User: A tyrosine stands out at this site, sitting on a helix among charged neighbours. The target is a bacterial periplasmic heavy metal sensor, and the binder is a 63-residue minibinder with two helices joined by a loop.

Target sequence: MKRLTLISLILALFVSFSSYAQQPGERRQRPVERKEWFKELRQYKHDFLTKELKLTKEQQESFFPLYDEMESSVYQLQKQTRDIEHRVRNTKGEISDLEYEKASEAMFEIKGKEADIEMKYYPKFKKALTPKQMFMLKIAERKFTNELMMQHSRMRAGKHK

Starting binder: DEELIDEAYEEMQDLFQQIIRIASNPDDGDEEEADREIDELEKKLDEAFDKYLELVDELEYNE

Co-folded model of the target and the binder:
């Protein structure tokens, strides 16, 4: 399977950023189907971390299943909070005081819960990675996000200016 | 000041990480729902980016 470029991955993420719908009468389309781009983005991130951490093949085989499991848990937590917030924001009828309280509590505590999940996986990652690789993991993750953000910012600035 | 700039930047980071997680995790949920969530997060991201730029411009003028 051919690796997608970073630009292609960013274009696939943002429907409203699509240049494919610039002509009248054309249907807006993502360059890649949703199921394909989740695989491509995940693989792109794995390749990025492998390079940044200098992971051996053995380390990749033991680490990435754990890493993906952790990421899925964080995703589910984030989705639960977004769902609660969305429901409260978009309900036309009355929202009970209890429902507002549950939503605000979820929004206040989500960062702490994300950290709790990450610390649940920390001892498991220590078994797969060296201390230097463990130190570099958070740095590499932040670097990955920054690279995607910077490309999005360039595409946004070029589009509006 | 620099604290407000840092806060705006961290919000951008957080929003982008959420978008990446939606896009990179298999979900038996509706693909249309995932697309709507990404669109909503992108709108928040655009607002945070505009705020970030505004704060950076203000800092440069007040130095």
């Amino acid at each position: 399977m051919k690796r997608l470029t970073l630009i292609s991955l960013i274009l696939a993420l943002f429907v409203s950023f699509s240049s494919y719908a610039q002509q009248p009468g054309e249907r807006r389309q993502r360059p890649v189907e949703r199921k394909e781009w989740f695989k491509e983005l995940r693989q792109y991130k794995h390749d990025f971390l492998t390079k940044e951490l200098k992971l051996t093949k053995e380390q990749q085989e033991s680490f990435f299943p754990l890493y993906d499991e952790m990421e899925s848990s964080v995703y589910q937590l984030q989705k639960q909070t977004r769902d609660i917030e969305h429901r409260v924001r978009n309900t036309k009828g009355e929202i009970s005081d209890l429902e507002y309280e549950k939503a605000s509590e979820a929004m206040f505590e989500i960062k702490g819960k994300e950290a709790d999940i990450e610390m649940k996986y920390y001892p498991k990652f220590k078994k797969a990675l060296t201390p230097k690789q463990m130190f570099m993991l958070k740095i590499a993750e932040r670097k990955f996000t920054n690279e995607l953000m910077m490309q999005h910012s360039r595409m946004r600035a070029g589009k509006h200016k | 000041d620099e604290e407000l700039i840092d806060e705006a930047y961290e919000e951008m980071q957080d929003l982008f990480q959420q978008i990446i997680r939606i896009a990179s995790n298999p979900d038996d949920g509706d693909e249309e729902e995932a697309d709507r969530e990404i669109d909503e997060l992108e709108k928040k991201l655009d607002e945070a980016f505009d705020k970030y730029l505004e704060l950076v411009d203000e800092l440069e003028y007040n130095e």

What surrounds that tyrosine, the target's Y75?

Reply: The target's E71, K79 and R82 share its helix. Elsewhere the site offers the hydrophobic F14, L148 and M149, and the positive R142 and R156. All structures and binding effects here are inferred by computation, not observed.

User: The first mutant has I to R at position 22 in the binder's first helix and E to L at position 42 in its second. I22 rests on the target's Y75 and R82, and E42 on its F14. Does the pair strengthen or weaken the complex?

Reply: It is predicted to weaken it, so the start remains the parent sequence, the best so far, on which the next mutant is built. R22 hydrogen-bonds to the target's Y75 but leaves R82, and L42 moves to F17. Arginine may be unwelcome near another arginine, though either replacement could be responsible.

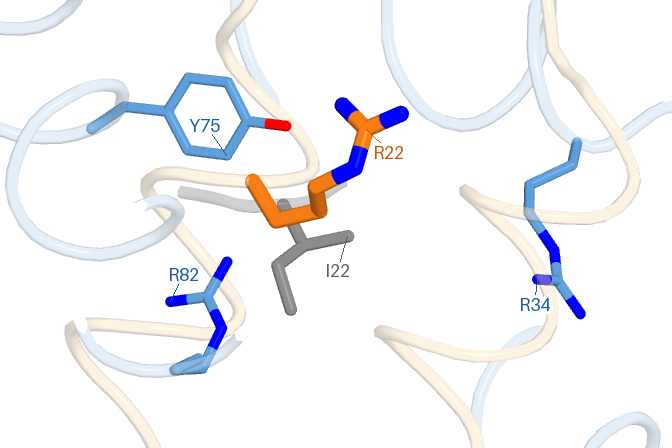
I to R at position 22 near the target's R34, Y75 and R82, with the old side chain gray, the new one orange and target residues blue. These views use one predicted model apiece and draw its polar contacts as dashes; the text follows the consensus of the predictions, so the two can differ.

User: In the second helix, E37 forms salt bridges with the target's K79 and R82, close to D83. How does E to K at position 37 look for binding?

Reply: Poor; modelled binding deteriorates. The binder shifts, and K37 merely lies against the target's R82. Losing the salt bridges probably outweighs any relief from repelling D83.

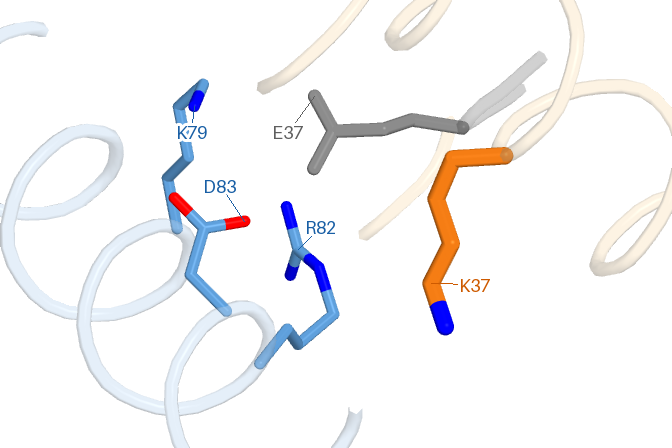
E to K at position 37, with the target's K79, R82 and D83.

User: Next come M to E at position 12, in the first helix, and P to N at position 26, in the loop. The old residues touch the target's M149 and F38, respectively. Does this reduce the binder's hold?

Reply: No, the predicted hold is about the same, and neither is kept. Both contacts survive, which may explain the tolerance, and N26 adds a hydrogen bond to the target's Y75.

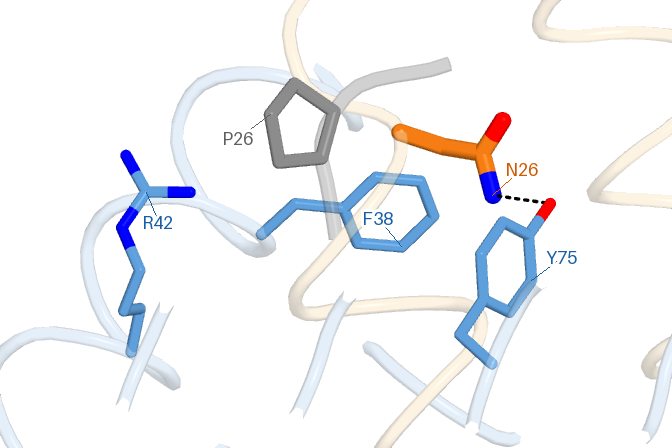
P to N at position 26, with the target's F38, R42 and Y75.

User: Q18, in the first helix, lies against the target's Q78 and hydrogen-bonds to R82. Can you tell me whether Q to N at position 18 improves or worsens binding?

Reply: It worsens predicted binding greatly. N18 hydrogen-bonds to the target's Q78 but no longer reaches R82, and some other first-helix contacts drop away. The amide is unchanged, so glutamine's extra length seems to matter.

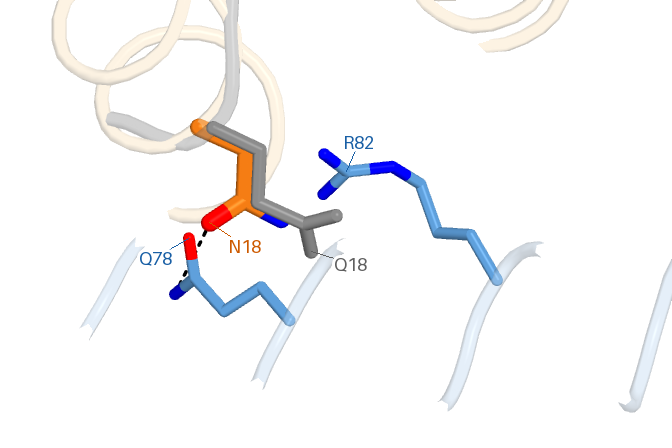
Q to N at position 18, with the target's Q78 and R82.

User: Back in the loop, P26 sits against the target's F38. Does P to G at position 26 strengthen or weaken the complex?

Reply: It strengthens the modelled complex, and this mutant becomes the parent sequence. G26 only grazes the target's Y75, so its own contacts don't explain the gain. Glycine may allow a loop shape that proline and asparagine both disfavor.

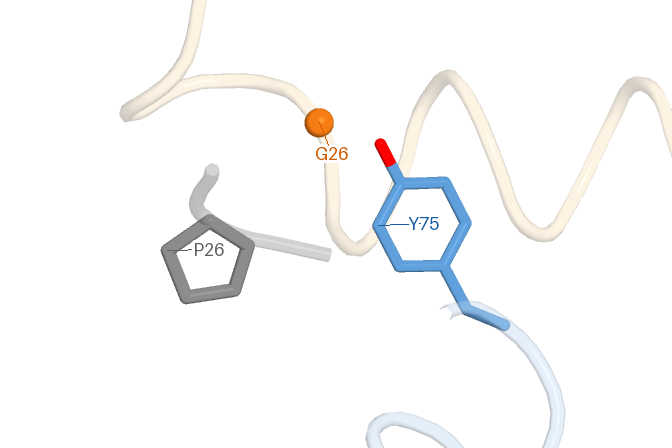
P to G at position 26 beside the target's Y75, with the old binder laid onto the new pose.

User: D39, in the second helix, hardly reaches the target's F17. How does D to N at position 39 look?

Reply: Unremarkable, with predicted binding about unchanged, so D39 stays. N39 just brushes the target's F17 and S18. The charge probably matters little this far out.

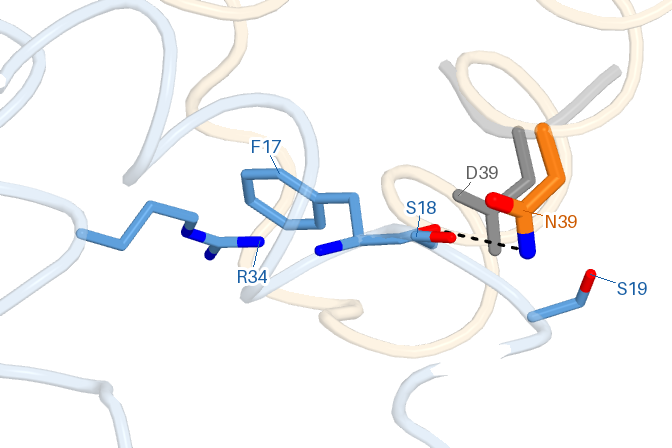
D to N at position 39, with the target's F17, S18, S19 and R34.

User: I19, in the first helix, nestles against the target's F14. Does I to Y at position 19 loosen the hold?

Reply: Yes, the computed hold is reduced. Y19 meets the target's L13 and F17 instead, and the binder's E37 loses its salt bridge to the target's K79. The ring may be too bulky to sit where isoleucine does.

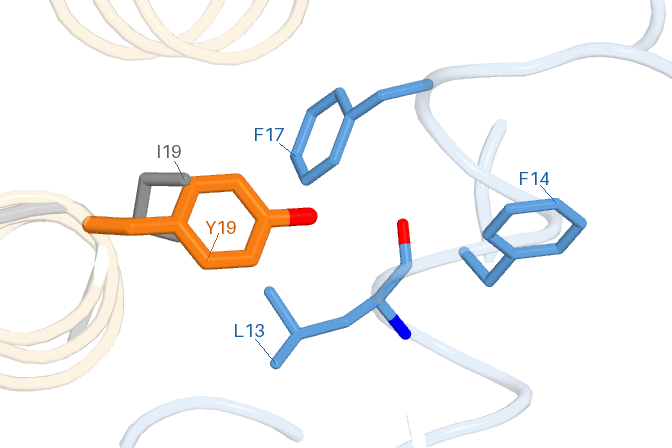
I to Y at position 19, with the target's L13, F14 and F17.

User: Now take F to K at position 16 with D to L at position 35, one in each helix. F16 lies among the target's F14, T145, L148, M149 and H152, while D35 pairs with its R34. Is binding improved or worsened?

Reply: Neither; the prediction looks neutral, and the pair is not kept. The binder shifts, K16 retains only the target's M149, and L35 settles against F17, R34 and F38. New hydrophobic contact may offset what is lost, so this doesn't show that the binder's F16 is dispensable.

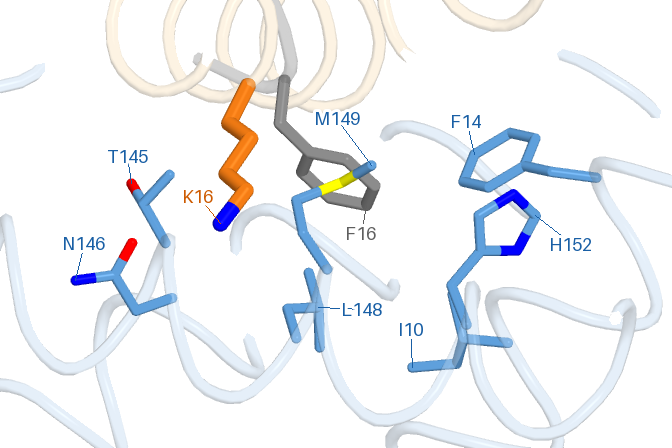
F to K at position 16, with the target's I10, F14, T145, N146, L148, M149 and H152.

User: In the second helix, E42 touches the target's F14, and D46 forms a salt bridge with its R156. Do E to A at position 42 and D to K at position 46 together strengthen or weaken the complex?

Reply: They weaken it in the model. A42 touches the target's F17, K46 puts a positive charge beside R156, and the binder's D50 also loses its bridge to that arginine. Repulsion is plausible, but both mutants that remove E42 fare worse, so that loss may contribute.

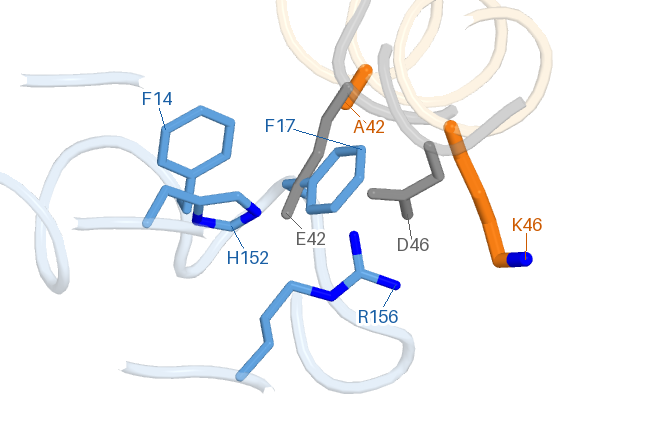
E to A at position 42 and D to K at position 46, with the target's F14, F17, H152 and R156.

User: E33, early in the second helix, pairs with the target's K79 and sits near D83. How does E to W at position 33 look?

Reply: Unremarkable: expected binding hardly moves, and E33 stays. W33 spreads over the target's Y75, K79 and R82 and hydrogen-bonds to D83. That may only make up for the lost salt bridge and some lost first-helix contacts.

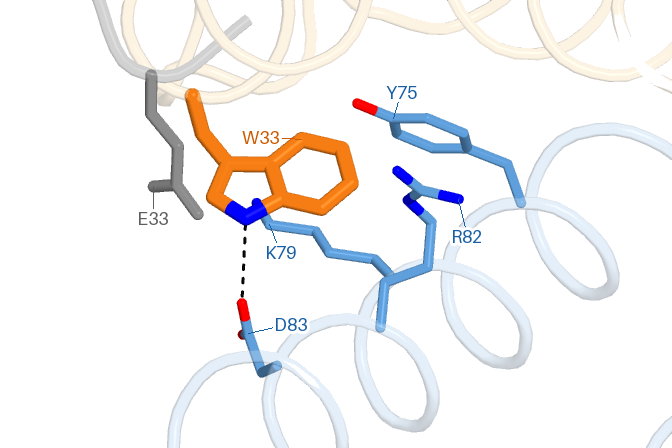
E to W at position 33, with the target's Y75, K79, R82 and D83.

User: Consider Q to E at position 13 and F to E at position 49, one in each helix. Q13 lies against the target's R142, T145 and M149, and F49 against its S153 and R156. Do these reduce the hold?

Reply: No, the predicted hold becomes firmer, and both join G26 in the parent sequence. E13 forms a salt bridge with the target's R142, which the binder's E10 gives up, and hydrogen-bonds to the target's N146. E49 pairs with the target's R156 and hydrogen-bonds to S153. Each acid faces an arginine, which probably helps, though their shares can't be separated.

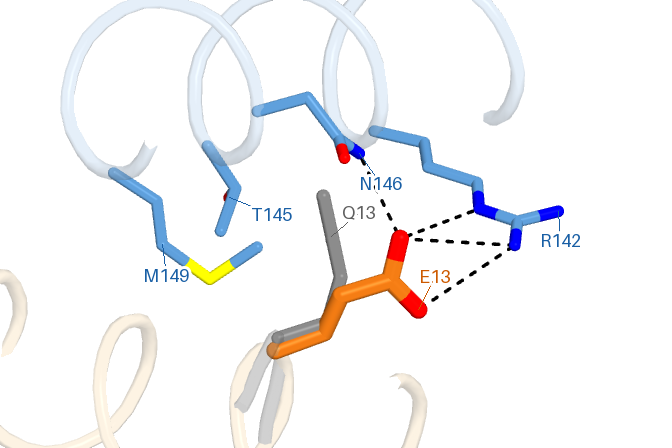
Q to E at position 13, with the target's R142, T145, N146 and M149.

User: Q17, in the first helix, scarcely meets the target's T145. Can you tell me whether Q to D at position 17 improves or worsens binding?

Reply: Neither, by prediction, so Q17 stays. D17 lies against the target's T145 and hydrogen-bonds to it, perhaps only repaying the cost of drawing a charge away from water.

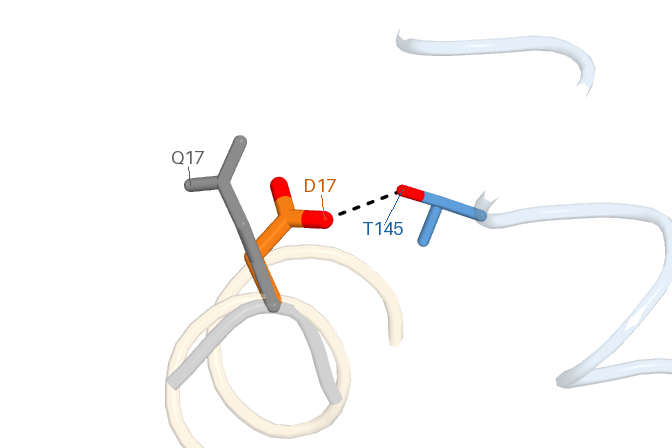
Q to D at position 17, with the target's T145.

User: N25 ends the first helix, against the target's Y75. Does N to T at position 25 strengthen or weaken the complex?

Reply: It does neither in the model and is not kept. T25 touches the target's E71 instead, apparently an even trade.

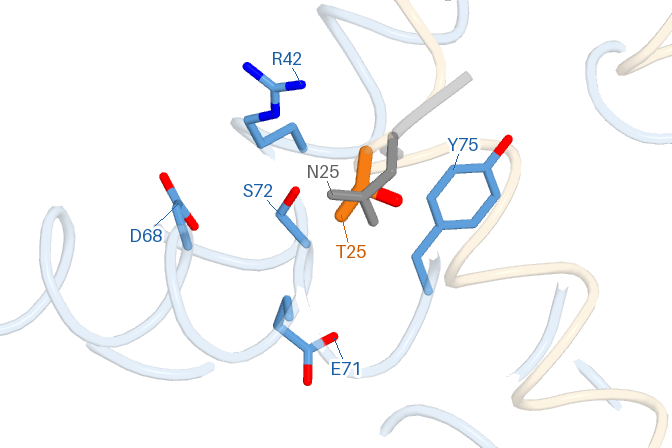
N to T at position 25, with the target's R42, D68, E71, S72 and Y75.

User: In this parent sequence, D35 lies against the target's F17 and forms a salt bridge with R34. How does D to Y at position 35 look?

Reply: Unremarkable, with computed binding much the same, so D35 stays. Y35 covers the target's F17, R34 and F38, as leucine does. Added nonpolar contact seems to balance the lost charge pair.

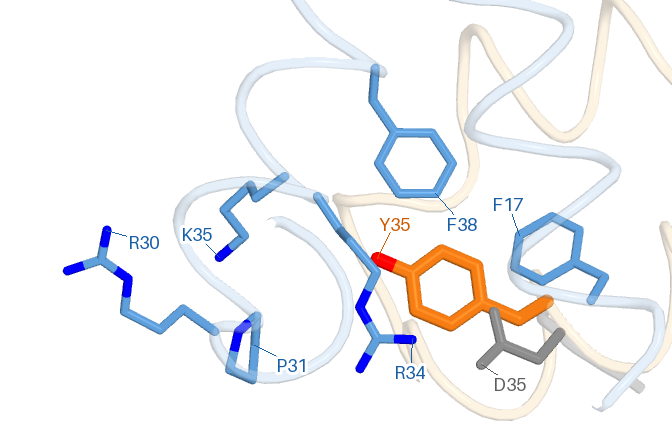
D to Y at position 35, with the target's F17, R30, P31, R34, K35 and F38.

User: The loop's D27 forms a salt bridge with the target's R42. Does D to N at position 27 reduce the hold?

Reply: No, the predicted hold is essentially unaffected, and the parent sequence stands. N27 has no lasting contact with the target. That bridge comes and goes among the mutants, so it probably contributes little.

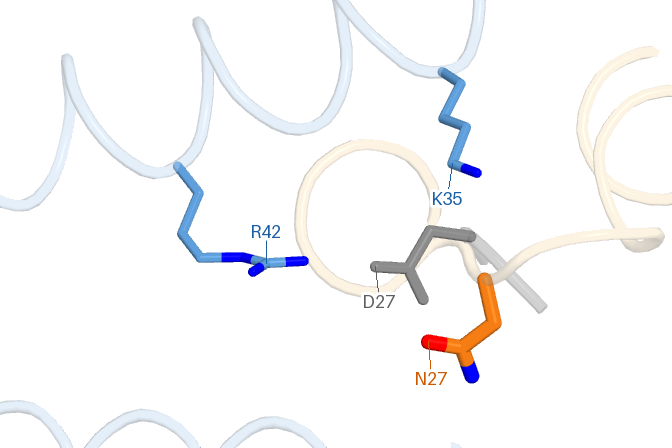
D to N at position 27, with the target's K35 and R42.

User: R36, in the second helix, leans on the target's H86 and hydrogen-bonds to it. Does R to N at position 36 improve or worsen binding?

Reply: Neither; it looks neutral in the model and is not carried forward. The shorter N36 loses steady contact with the target, suggesting that this link to H86 is worth little.

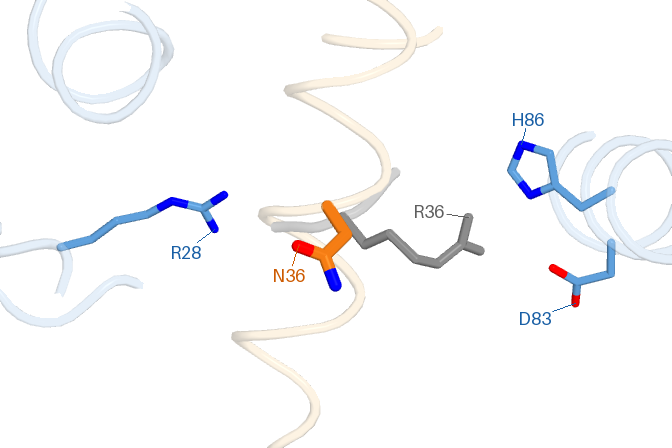
R to N at position 36, with the target's R28, D83 and H86.

User: E13 pairs with the target's R142, hydrogen-bonds to N146 and touches M149. Does E to D at position 13 strengthen or weaken the complex?

Reply: It is predicted to weaken it. D13 loses the salt bridge and hydrogen bond, only skimming the target's T145 and M149. The charge is the same, but aspartate appears too short, while glutamine and glutamate both reach R142.

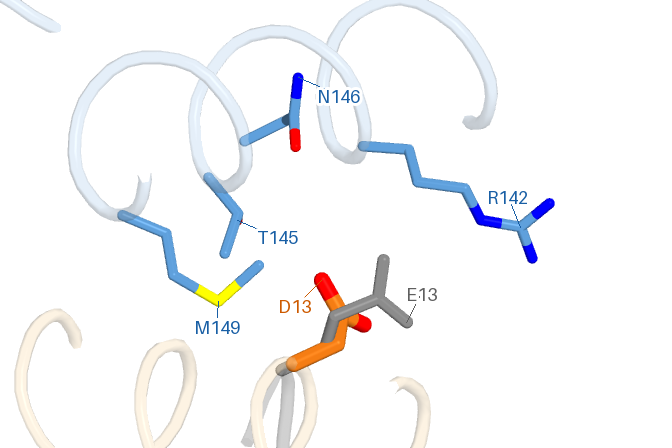
E to D at position 13, with the target's R142, T145, N146 and M149.

User: In the first helix, I22 rests on the target's Y75 and R82, and A23 on its F38. How do I to Q at position 22 and A to L at position 23 look together?

Reply: Poor; expected binding deteriorates. Q22 hydrogen-bonds to the target's Y75 and R82, and L23 reaches the target's L41, but the binder's F16 and I19 come off the target's F14. Leucine may crowd the interface, or position 22 may prefer a nonpolar residue, as the arginine mutant also hints. Neither is tested alone.

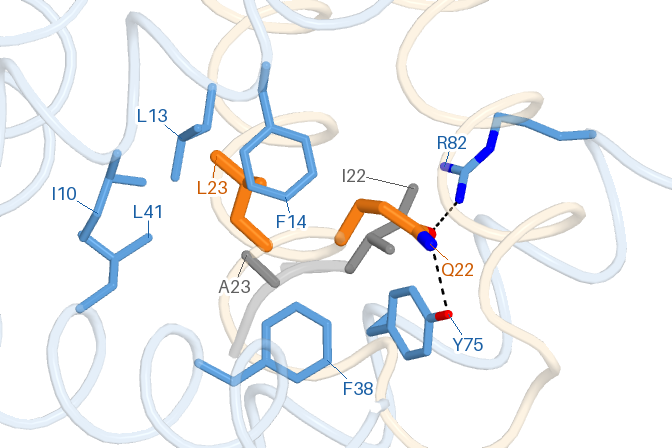
A to L at position 23 and I to Q at position 22, with the target's I10, L13, F14, F38, L41, Y75 and R82.

User: R21, in the first helix, pairs with the target's E71 and lies across V74 and Y75. Does R to K at position 21 reduce the hold?

Reply: No, the modelled hold is about the same, and R21 stays. K21 keeps those contacts, so either long, positive side chain seems to serve.

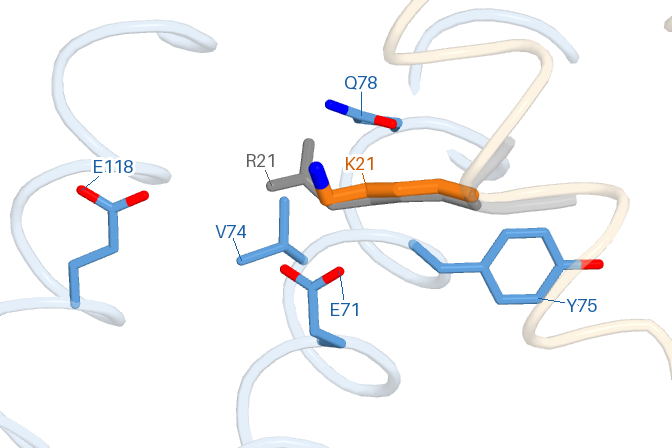
R to K at position 21, with the target's E71, V74, Y75, Q78 and E118.

User: Which design is best overall?

Reply: The one with P to G at position 26, Q to E at position 13 and F to E at position 49. It is predicted to bind far better than the start, with a confidently modelled interface.

Final binder: DEELIDEAYEEMEDLFQQIIRIASNGDDGDEEEADREIDELEKKLDEAEDKYLELVDELEYNE

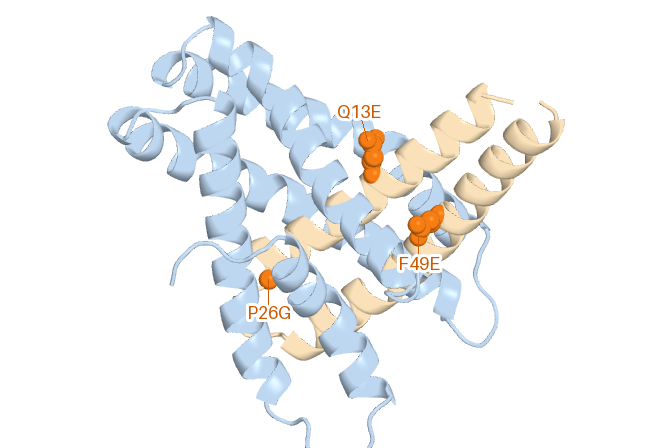
The whole final complex, with the target pale blue, the binder pale orange and side chains that differ from the start as orange spheres.

User: What does this target want from a binder?

Reply: The predictions favor polar side chains that reach its arginines. In the binder, that means glutamine at 18 and glutamate at 37 for R82, glutamate at 13 for R142, and acids at 46, 49 and 50 for R156. They also favor glycine at loop position 26, and accept arginine or lysine at 21, facing the target's E71.

The binder's F16, I19 and I20 cover the target's F14, F144 and L148, and I22 rests on its Y75, although only I19 among these is tested alone. Binder positions 17, 25, 27, 33, 35, 36 and 39 tolerate the replacements tried, without gain.

The predictions argue against shortening the binder's side chains at 13 or 18, putting lysine at 37, or putting a bulky ring at 19. Less certainly, since the evidence comes from paired replacements, they disfavor a polar residue at 22, a larger one at 23, losing the glutamate at 42 and a positive charge at 46.